Designing an antibody Fv against beta-toxin Cl13

The surface of beta-toxin Cl13 that this antibody covered was a helical stretch and the loops around it, a mix of charged, aromatic and aliphatic side chains. All structures and binding effects described here came from computation rather than measurement.

Target: KEGYLVDYHTGCKYTCAKLGDNDYCVRECRLRYYQSAHGYCYAFACWCTHLYEQAVVWPLPNKRCKGK

Starting design: VH: QVQLVQSGAEVKKPGSSVKVSCKASGGIFSYLAISWVRQAPGQGLEWMGGIFQLLGLINYAQKFQGRVTITADESTSTAYMELSSLRSEDTAVYYCARKIGERQEVLDIWGQGTMVTVSS VL: DIQMTQSPSTLSASVGDRVTITCRASRDISDYLAWYQQKPGKAPKLLIYLADFLASGVPSRFSGSGSGTEFTLTISSLQPDDFATYYCQQFTPDTPATFGGGTKVEIK

Structure prediction before any mutation:
């Protein structure tokens, strides 16, 4: 499973400034998701890969990001 | 902003039980993973266990297995930790804390702590 | 279970000093290490996770380093607000979390 890293409080994605593989998104994906999760900056937000099926990714079912 | 507010201090007799509450606000409760950590007076931190309702995960430290029960009530956004067969060694401040991750014990938001005193 | 050993247990320092605290794990924990600050009567506060990643809102004078079994927390220029007790904690996958014994940083 893959998807955007989501903030459980705000429902917003984790933004990033560097495109492609970067250490920030790898660390945030590894922190959130158990085991061998990987990640990179994709369209200015952290995209996590190698996730288990039950992993919660953006968008949350009952929380929308209030843009700003 | 997620906040965790715990129940007040308690004084208990040996052999009894204590149930500490941890009310969450500012987030979706089922997405919060809550751990319990205690600290005896003048001593360090000791992990007791945790709960993550979304994934149906409950785990306990081996030391407390059989004496600790961790539960949650979605309707009140409240997690609970109950410790039974209390001894004087259980005198401590009990904290609830939110995990950043789903399972990893990195604790970024903490309740204010609940002092539990066990005295004869 | 993974034992975490901190040194020193107590450290006396002055404002402006560089302070270094060490933490040793009983086995390889990769970079699965966090650092917390605790002031008397208060709950711990997360400072660093994944060995060297600064938590949101934490001043840049705090830094972490290390991997495997040896880790350090550094305060580059100690401030009055930094007199506290510091704990390391491992969160290696599939292991119960364990904390170091703490390092109390006191005013000299």

Antibody residues are marked HC (heavy chain) or LC (light chain), and unmarked residues belong to the target. Numbering runs sequentially along each chain. Each mutant was made from, and compared with, the best design so far.

The first mutant combined HC Phe29Ile, HC Gln104Asn, LC Tyr32Trp and LC Asp52Ser. HC Phe29 had no steady contact, HC Gln104 hydrogen-bonded to the backbone of Arg30 and Tyr33, LC Tyr32 hydrogen-bonded to Arg30, and LC Asp52 formed a salt bridge with Arg27. The set seemed to enhance predicted affinity greatly and was carried forward. LC Trp32 lay against Arg30, Tyr34 and Gln35, the shorter HC Asn104 bonded to the Leu31 backbone, and the salt bridge was gone. The broad indole ring may have helped, but no single mutation could be credited.

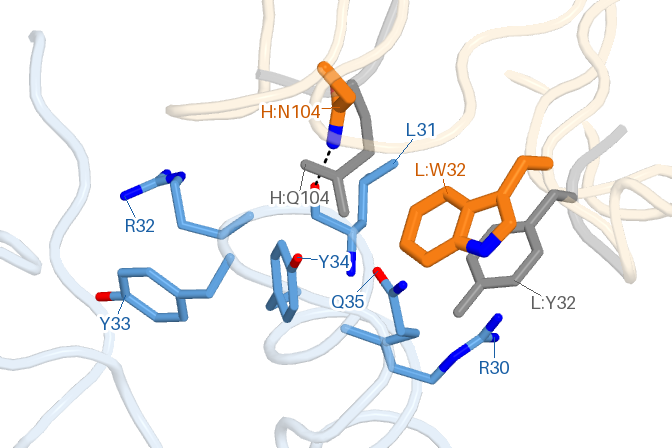
LC Tyr32Trp and HC Gln104Asn beside Arg30 to Gln35, with old side chains gray, new ones orange and target residues blue. Dashes in these pictures mark polar contacts in a single prediction; some don't hold up in repeat predictions, and the text doesn't count them.

HC Glu102Leu came with LC Asp94Leu. HC Glu102, in CDR-H3, hydrogen-bonded to Tyr8, Tyr52 and the backbone of Arg32 and Val56, while LC Asp94 bonded to Tyr34. The modelled grip loosened sharply, and the complex could not be placed reliably. Leucine side chains cannot hydrogen-bond, a likely cost among these tyrosine hydroxyls.

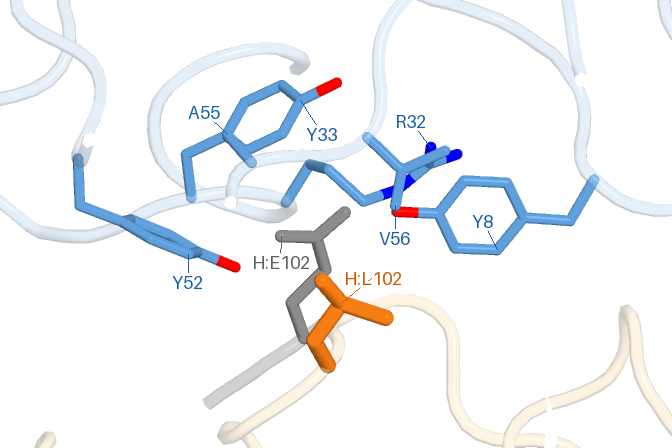
HC Glu102Leu with Tyr8, Arg32, Tyr52 and Val56.

Next came HC Asn104Gln, LC Asp31Glu, LC Trp32Tyr and LC Pro93Ala. The old residues respectively bonded to the Leu31 backbone, paired with Arg30, covered Arg30, Tyr34 and Gln35, and touched Tyr34. Predicted binding deteriorated greatly. HC Gln104 switched to the Tyr33 backbone, LC Glu31 lost the salt bridge despite keeping its charge, and LC Tyr32 retained only Gln35. Weaker coverage of Arg30 may have contributed.

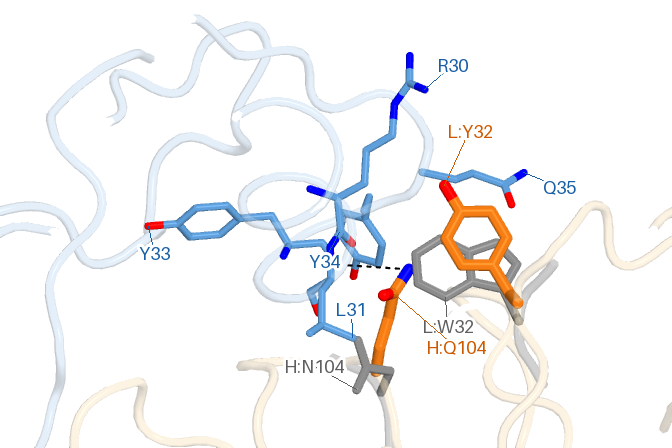
LC Trp32Tyr and HC Asn104Gln with Arg30, Leu31, Tyr33, Tyr34 and Gln35.

HC Ile28Thr changed a CDR-H1 residue that by then had no steady target contact. Its computed effect was to improve binding, and it was kept. The threonine made no steady contact either. LC Pro93 now also reached Gln35, but the contacts gave no clear explanation.

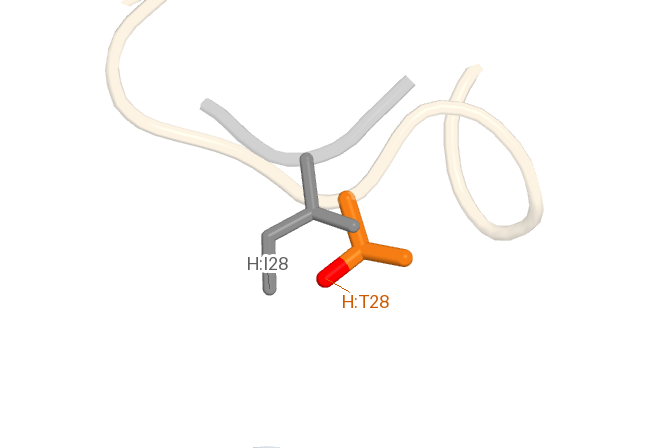
HC Ile28Thr, with no target residue near enough to draw.

LC Trp32Tyr and LC Pro93Ala were then paired, replacing residues that both touched Tyr34 and Gln35. Against the best design so far, this mutant lost on predicted affinity. LC Tyr32 bonded to the Gln35 backbone but left Arg30 and Tyr34, and LC Ala93 kept only Tyr34. The smaller side chains probably covered this patch less well.

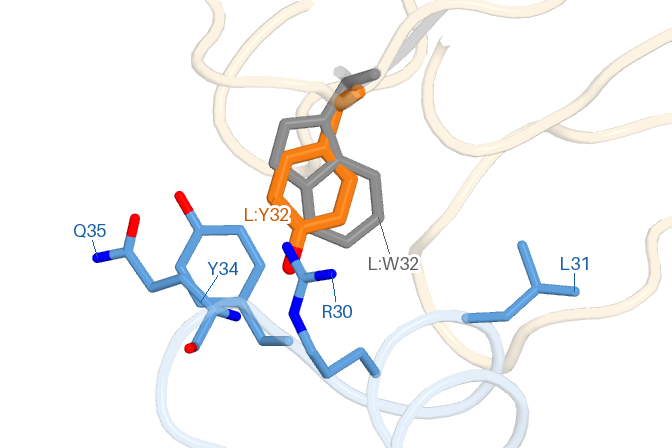
LC Trp32Tyr with Arg30, Tyr34 and Gln35.

LC Phe91Leu altered a CDR-L3 ring that rested on Leu31. The mutant showed greatly reduced binding in the model. The new leucine had no steady target contact, suggesting that hydrophobicity was insufficient without the ring's reach.

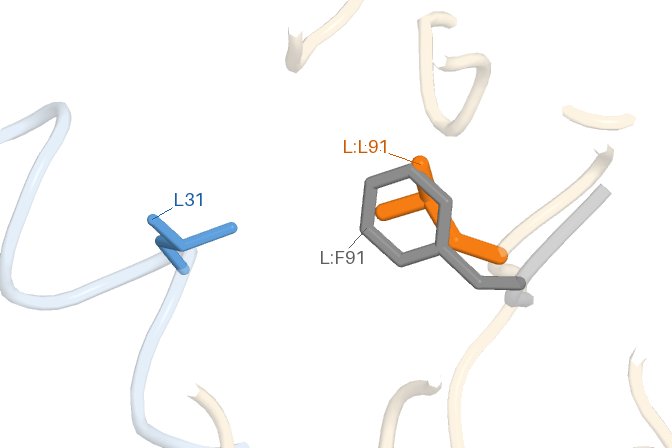
LC Phe91Leu with Leu31.

HC Arg98Trp and LC Ser30Arg replaced residues that only grazed His9 and Arg30, respectively. The pair seemed to diminish predicted affinity. HC Trp98 packed against His9 and hydrogen-bonded to it, while LC Arg30 touched Gln35 but sat close to the target's Arg30. Repulsion between the arginines may have outweighed the new contacts.

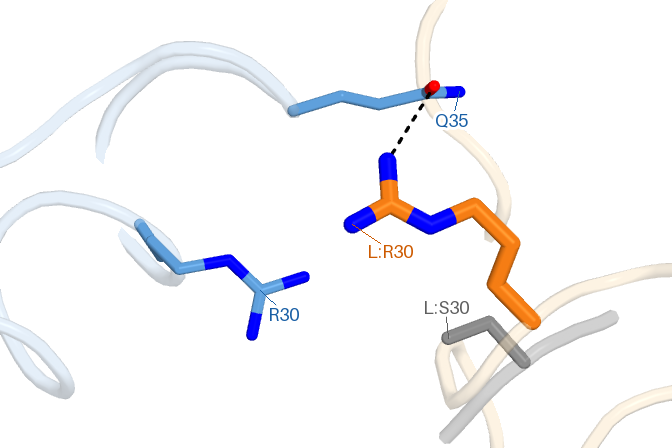
LC Ser30Arg with the target's Arg30 and Gln35.

Another mutant carried HC Tyr31Trp, HC Ile100Val, LC Tyr49Phe and LC Asp94Ser. HC Tyr31 lay against Tyr8, Leu60 and Pro61 and bonded to the Asn62 backbone. HC Ile100 and LC Tyr49 touched Leu31, the latter also bonding to Glu28, and LC Asp94 bonded to Tyr34. The computed grip loosened greatly, leaving no dependable structure. Crowding by tryptophan, a shorter reach to Leu31 or lost hydrogen bonds could each have mattered.

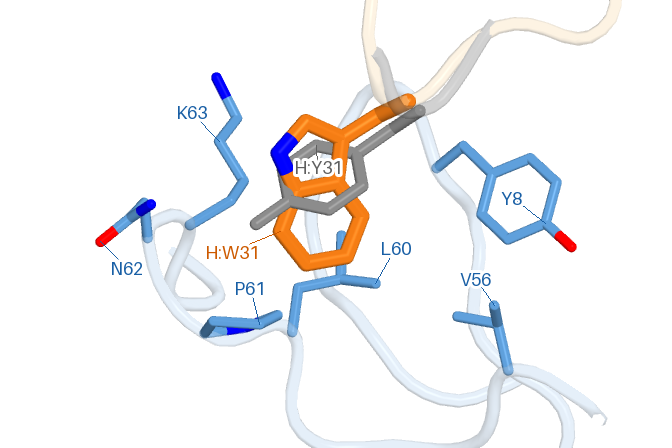
HC Tyr31Trp, laid onto the earlier design's pose, with Tyr8 and Leu60 to Lys63.

HC Gly26Asn, HC Phe52Tyr, HC Arg103Gln and LC Tyr49Arg followed. The old residues respectively brushed His9, touched Tyr8 and Val56, touched Tyr34 and Tyr52, and contacted Glu28 and Leu31. Binding deteriorated in the prediction. HC Asn26 bonded to His9 and LC Arg49 formed a salt bridge with Glu28, but HC Tyr52 hardly met its partners and HC Gln103 lost Tyr52. The polar gains apparently failed to repay the lost packing.

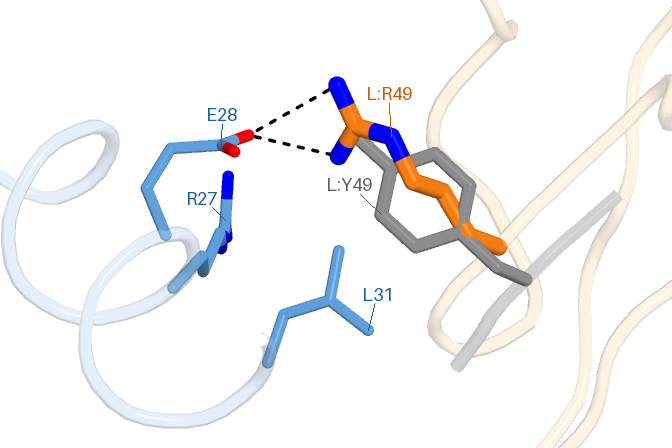
LC Tyr49Arg with Arg27, Glu28 and Leu31.

HC Gly26Leu, at the edge of His9, was combined with LC Trp32Tyr, over Arg30, Tyr34 and Gln35. The predicted effect was a large reduction in binding. HC Leu26 still only skimmed His9, and LC Tyr32 bonded to the backbone of Arg30 and Gln35 but lost Tyr34. That loss, or strain from replacing a flexible glycine, may have been responsible.

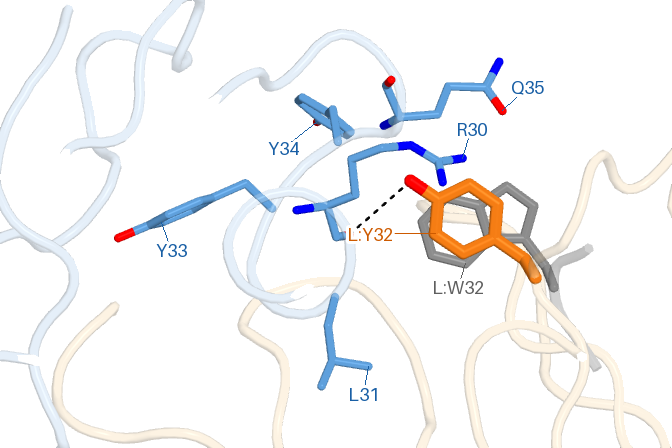
LC Trp32Tyr with Arg30, Tyr33, Tyr34 and Gln35.

LC Pro93Ala alone removed the ring that touched Tyr34 and Gln35. It lost heavily on computed affinity. Alanine kept only Tyr34, and proline's rigidity may also have helped shape CDR-L3. The contacts did not explain why the loss was milder when LC Trp32Tyr accompanied it.

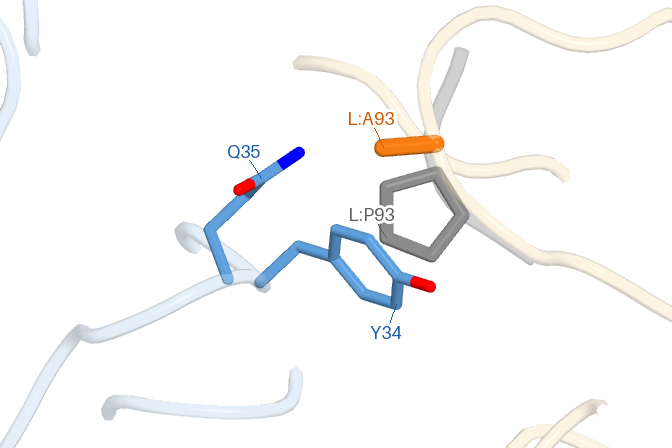
LC Pro93Ala with Tyr34 and Gln35.

HC Glu102Phe and LC Leu50Glu changed the glutamate bonded to Tyr8 and Tyr52 and a leucine lying on Arg27 and Leu31. The mutant showed far weaker predicted binding and no trustworthy pose. Phenylalanine, like leucine, could not replace the carboxylate's hydrogen bonds, and a charge beside Leu31 was plausibly unfavorable too.

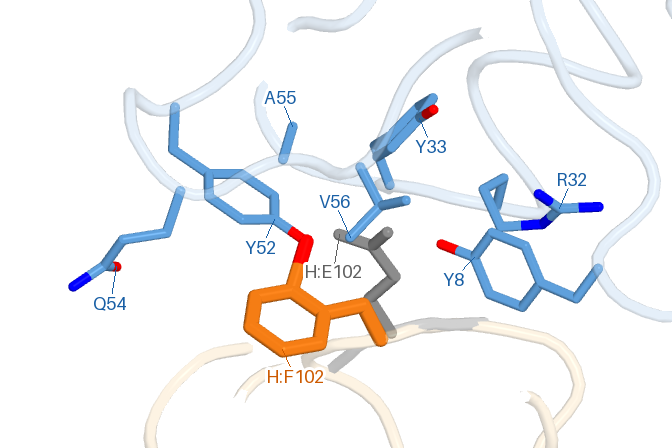
HC Glu102Phe with Tyr8, Tyr33, Tyr52 and Val56.

HC Gly27Asn, HC Tyr31Gln, HC Leu54Gln and LC Trp32Asp came together. The glycine grazed His9, the tyrosine spanned Tyr8 and Leu60 to Asn62, the leucine touched Val56, and the tryptophan covered Arg30, Tyr34 and Gln35. The set seemed to diminish modelled affinity severely, and no reliable arrangement emerged. Polar replacements probably removed too much packing surface.

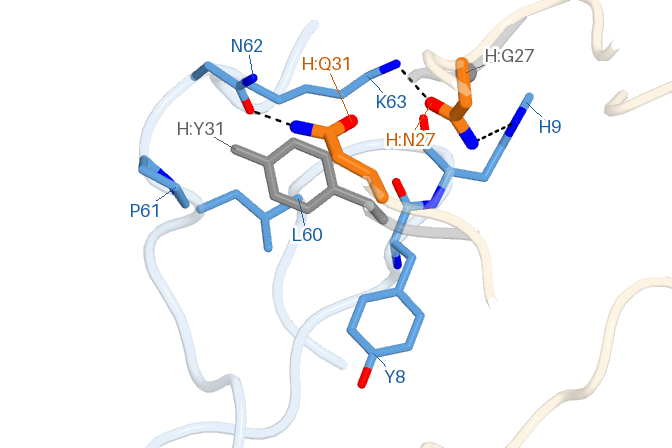
HC Tyr31Gln and HC Gly27Asn with Tyr8, His9 and Leu60 to Lys63.

HC Gly27Ile and LC Phe53Met replaced a residue just short of His9 and a ring lying on Arg27. The predicted grip loosened greatly. HC Ile27 now packed against His9 and LC Met53 still touched Arg27, so the contacts left the result unexplained.

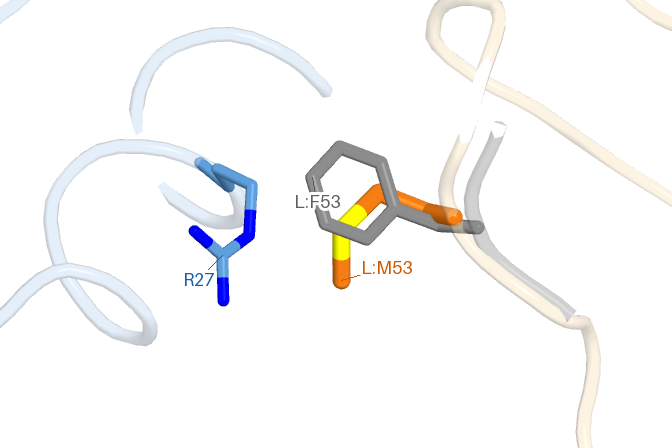
LC Phe53Met with Arg27.

HC Asn104Gln and LC Trp32Tyr restored the starting residues at the Leu31 backbone and the Arg30, Tyr34 and Gln35 patch. Computed binding deteriorated sharply. HC Gln104 returned to the backbone of Arg30 and Tyr33, while LC Tyr32 made only glancing contact. This suggested that the pair mattered to the first mutant's gain, without separating their shares.

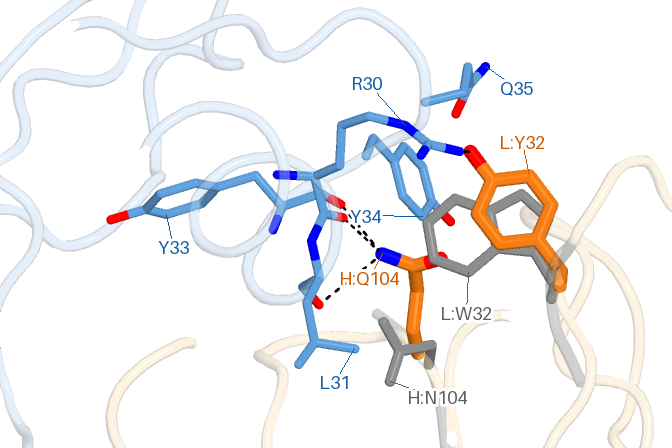
LC Trp32Tyr and HC Asn104Gln with Arg30, Leu31 and Tyr33 to Gln35.

LC Pro93Trp put a large aromatic where proline met Tyr34 and Gln35. Its modelled effect was to reduce binding greatly. Tryptophan kept Tyr34 and reached Tyr52 but, like alanine, lost Gln35. Since both smaller and larger residues fared poorly, proline's particular shape probably mattered.

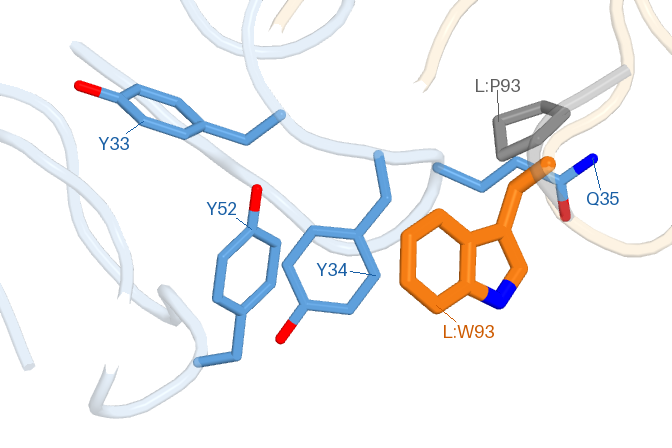
LC Pro93Trp with Tyr34, Gln35 and Tyr52.

HC Ala33Pro and HC Val106Leu changed a residue with no steady contact and one that scarcely reached Leu31. Against the best design so far, the mutant won on predicted affinity and was kept. HC Pro33 packed against Tyr8 and the longer HC Leu106 against Leu31. Either or both may have filled a gap with nonpolar surface.

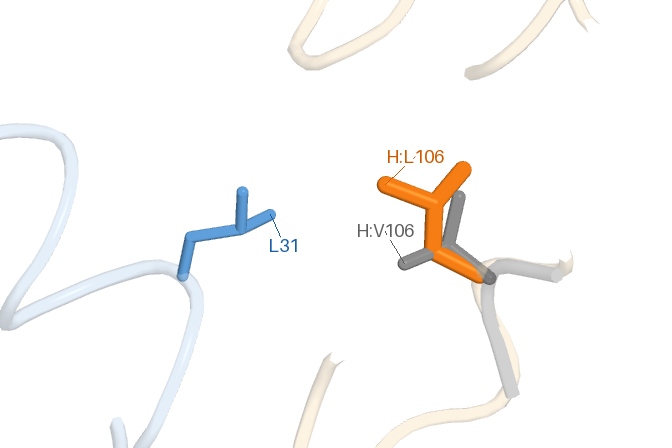
HC Val106Leu with Leu31.

That mutant was the best overall, carrying HC Ile28Thr, HC Phe29Ile, HC Ala33Pro, HC Gln104Asn, HC Val106Leu, LC Tyr32Trp and LC Asp52Ser. It was predicted to bind far better than the start, with moderate confidence in its interface.

Final design: VH: QVQLVQSGAEVKKPGSSVKVSCKASGGTISYLPISWVRQAPGQGLEWMGGIFQLLGLINYAQKFQGRVTITADESTSTAYMELSSLRSEDTAVYYCARKIGERNELLDIWGQGTMVTVSS VL: DIQMTQSPSTLSASVGDRVTITCRASRDISDWLAWYQQKPGKAPKLLIYLASFLASGVPSRFSGSGSGTEFTLTISSLQPDDFATYYCQQFTPDTPATFGGGTKVEIK

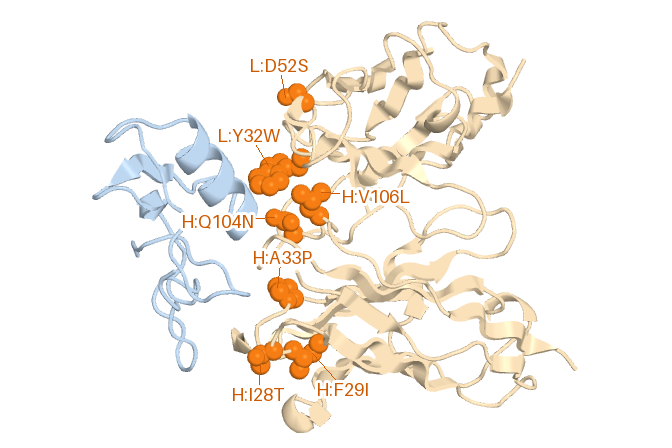
The final complex, with the target pale blue, the binder pale orange and side chains that differ from the start as orange spheres.

The predictions favored surrounding Leu31 with nonpolar side chains of sufficient reach: HC Ile100, HC Leu106, LC Leu50 and the rings of LC Tyr49 and LC Phe91. They favored LC Trp32 and LC Pro93 against Tyr34 and Gln35, a short acid at LC Asp31 opposite Arg30, and a short amide at HC Asn104 for the Leu31 backbone. Around Tyr8, they favored the hydrogen-bonding carboxylate of HC Glu102, with packing from HC Tyr31, HC Pro33 and HC Phe52.

The clearest changes to avoid, each tested alone, were replacing LC Pro93 and shrinking LC Phe91. Evidence from combined mutations also argued against hydrophobic residues at HC 102, positive charge beside Arg30, and trading packing for polar contacts. No mutant that added side-chain contact with His9 improved predicted binding.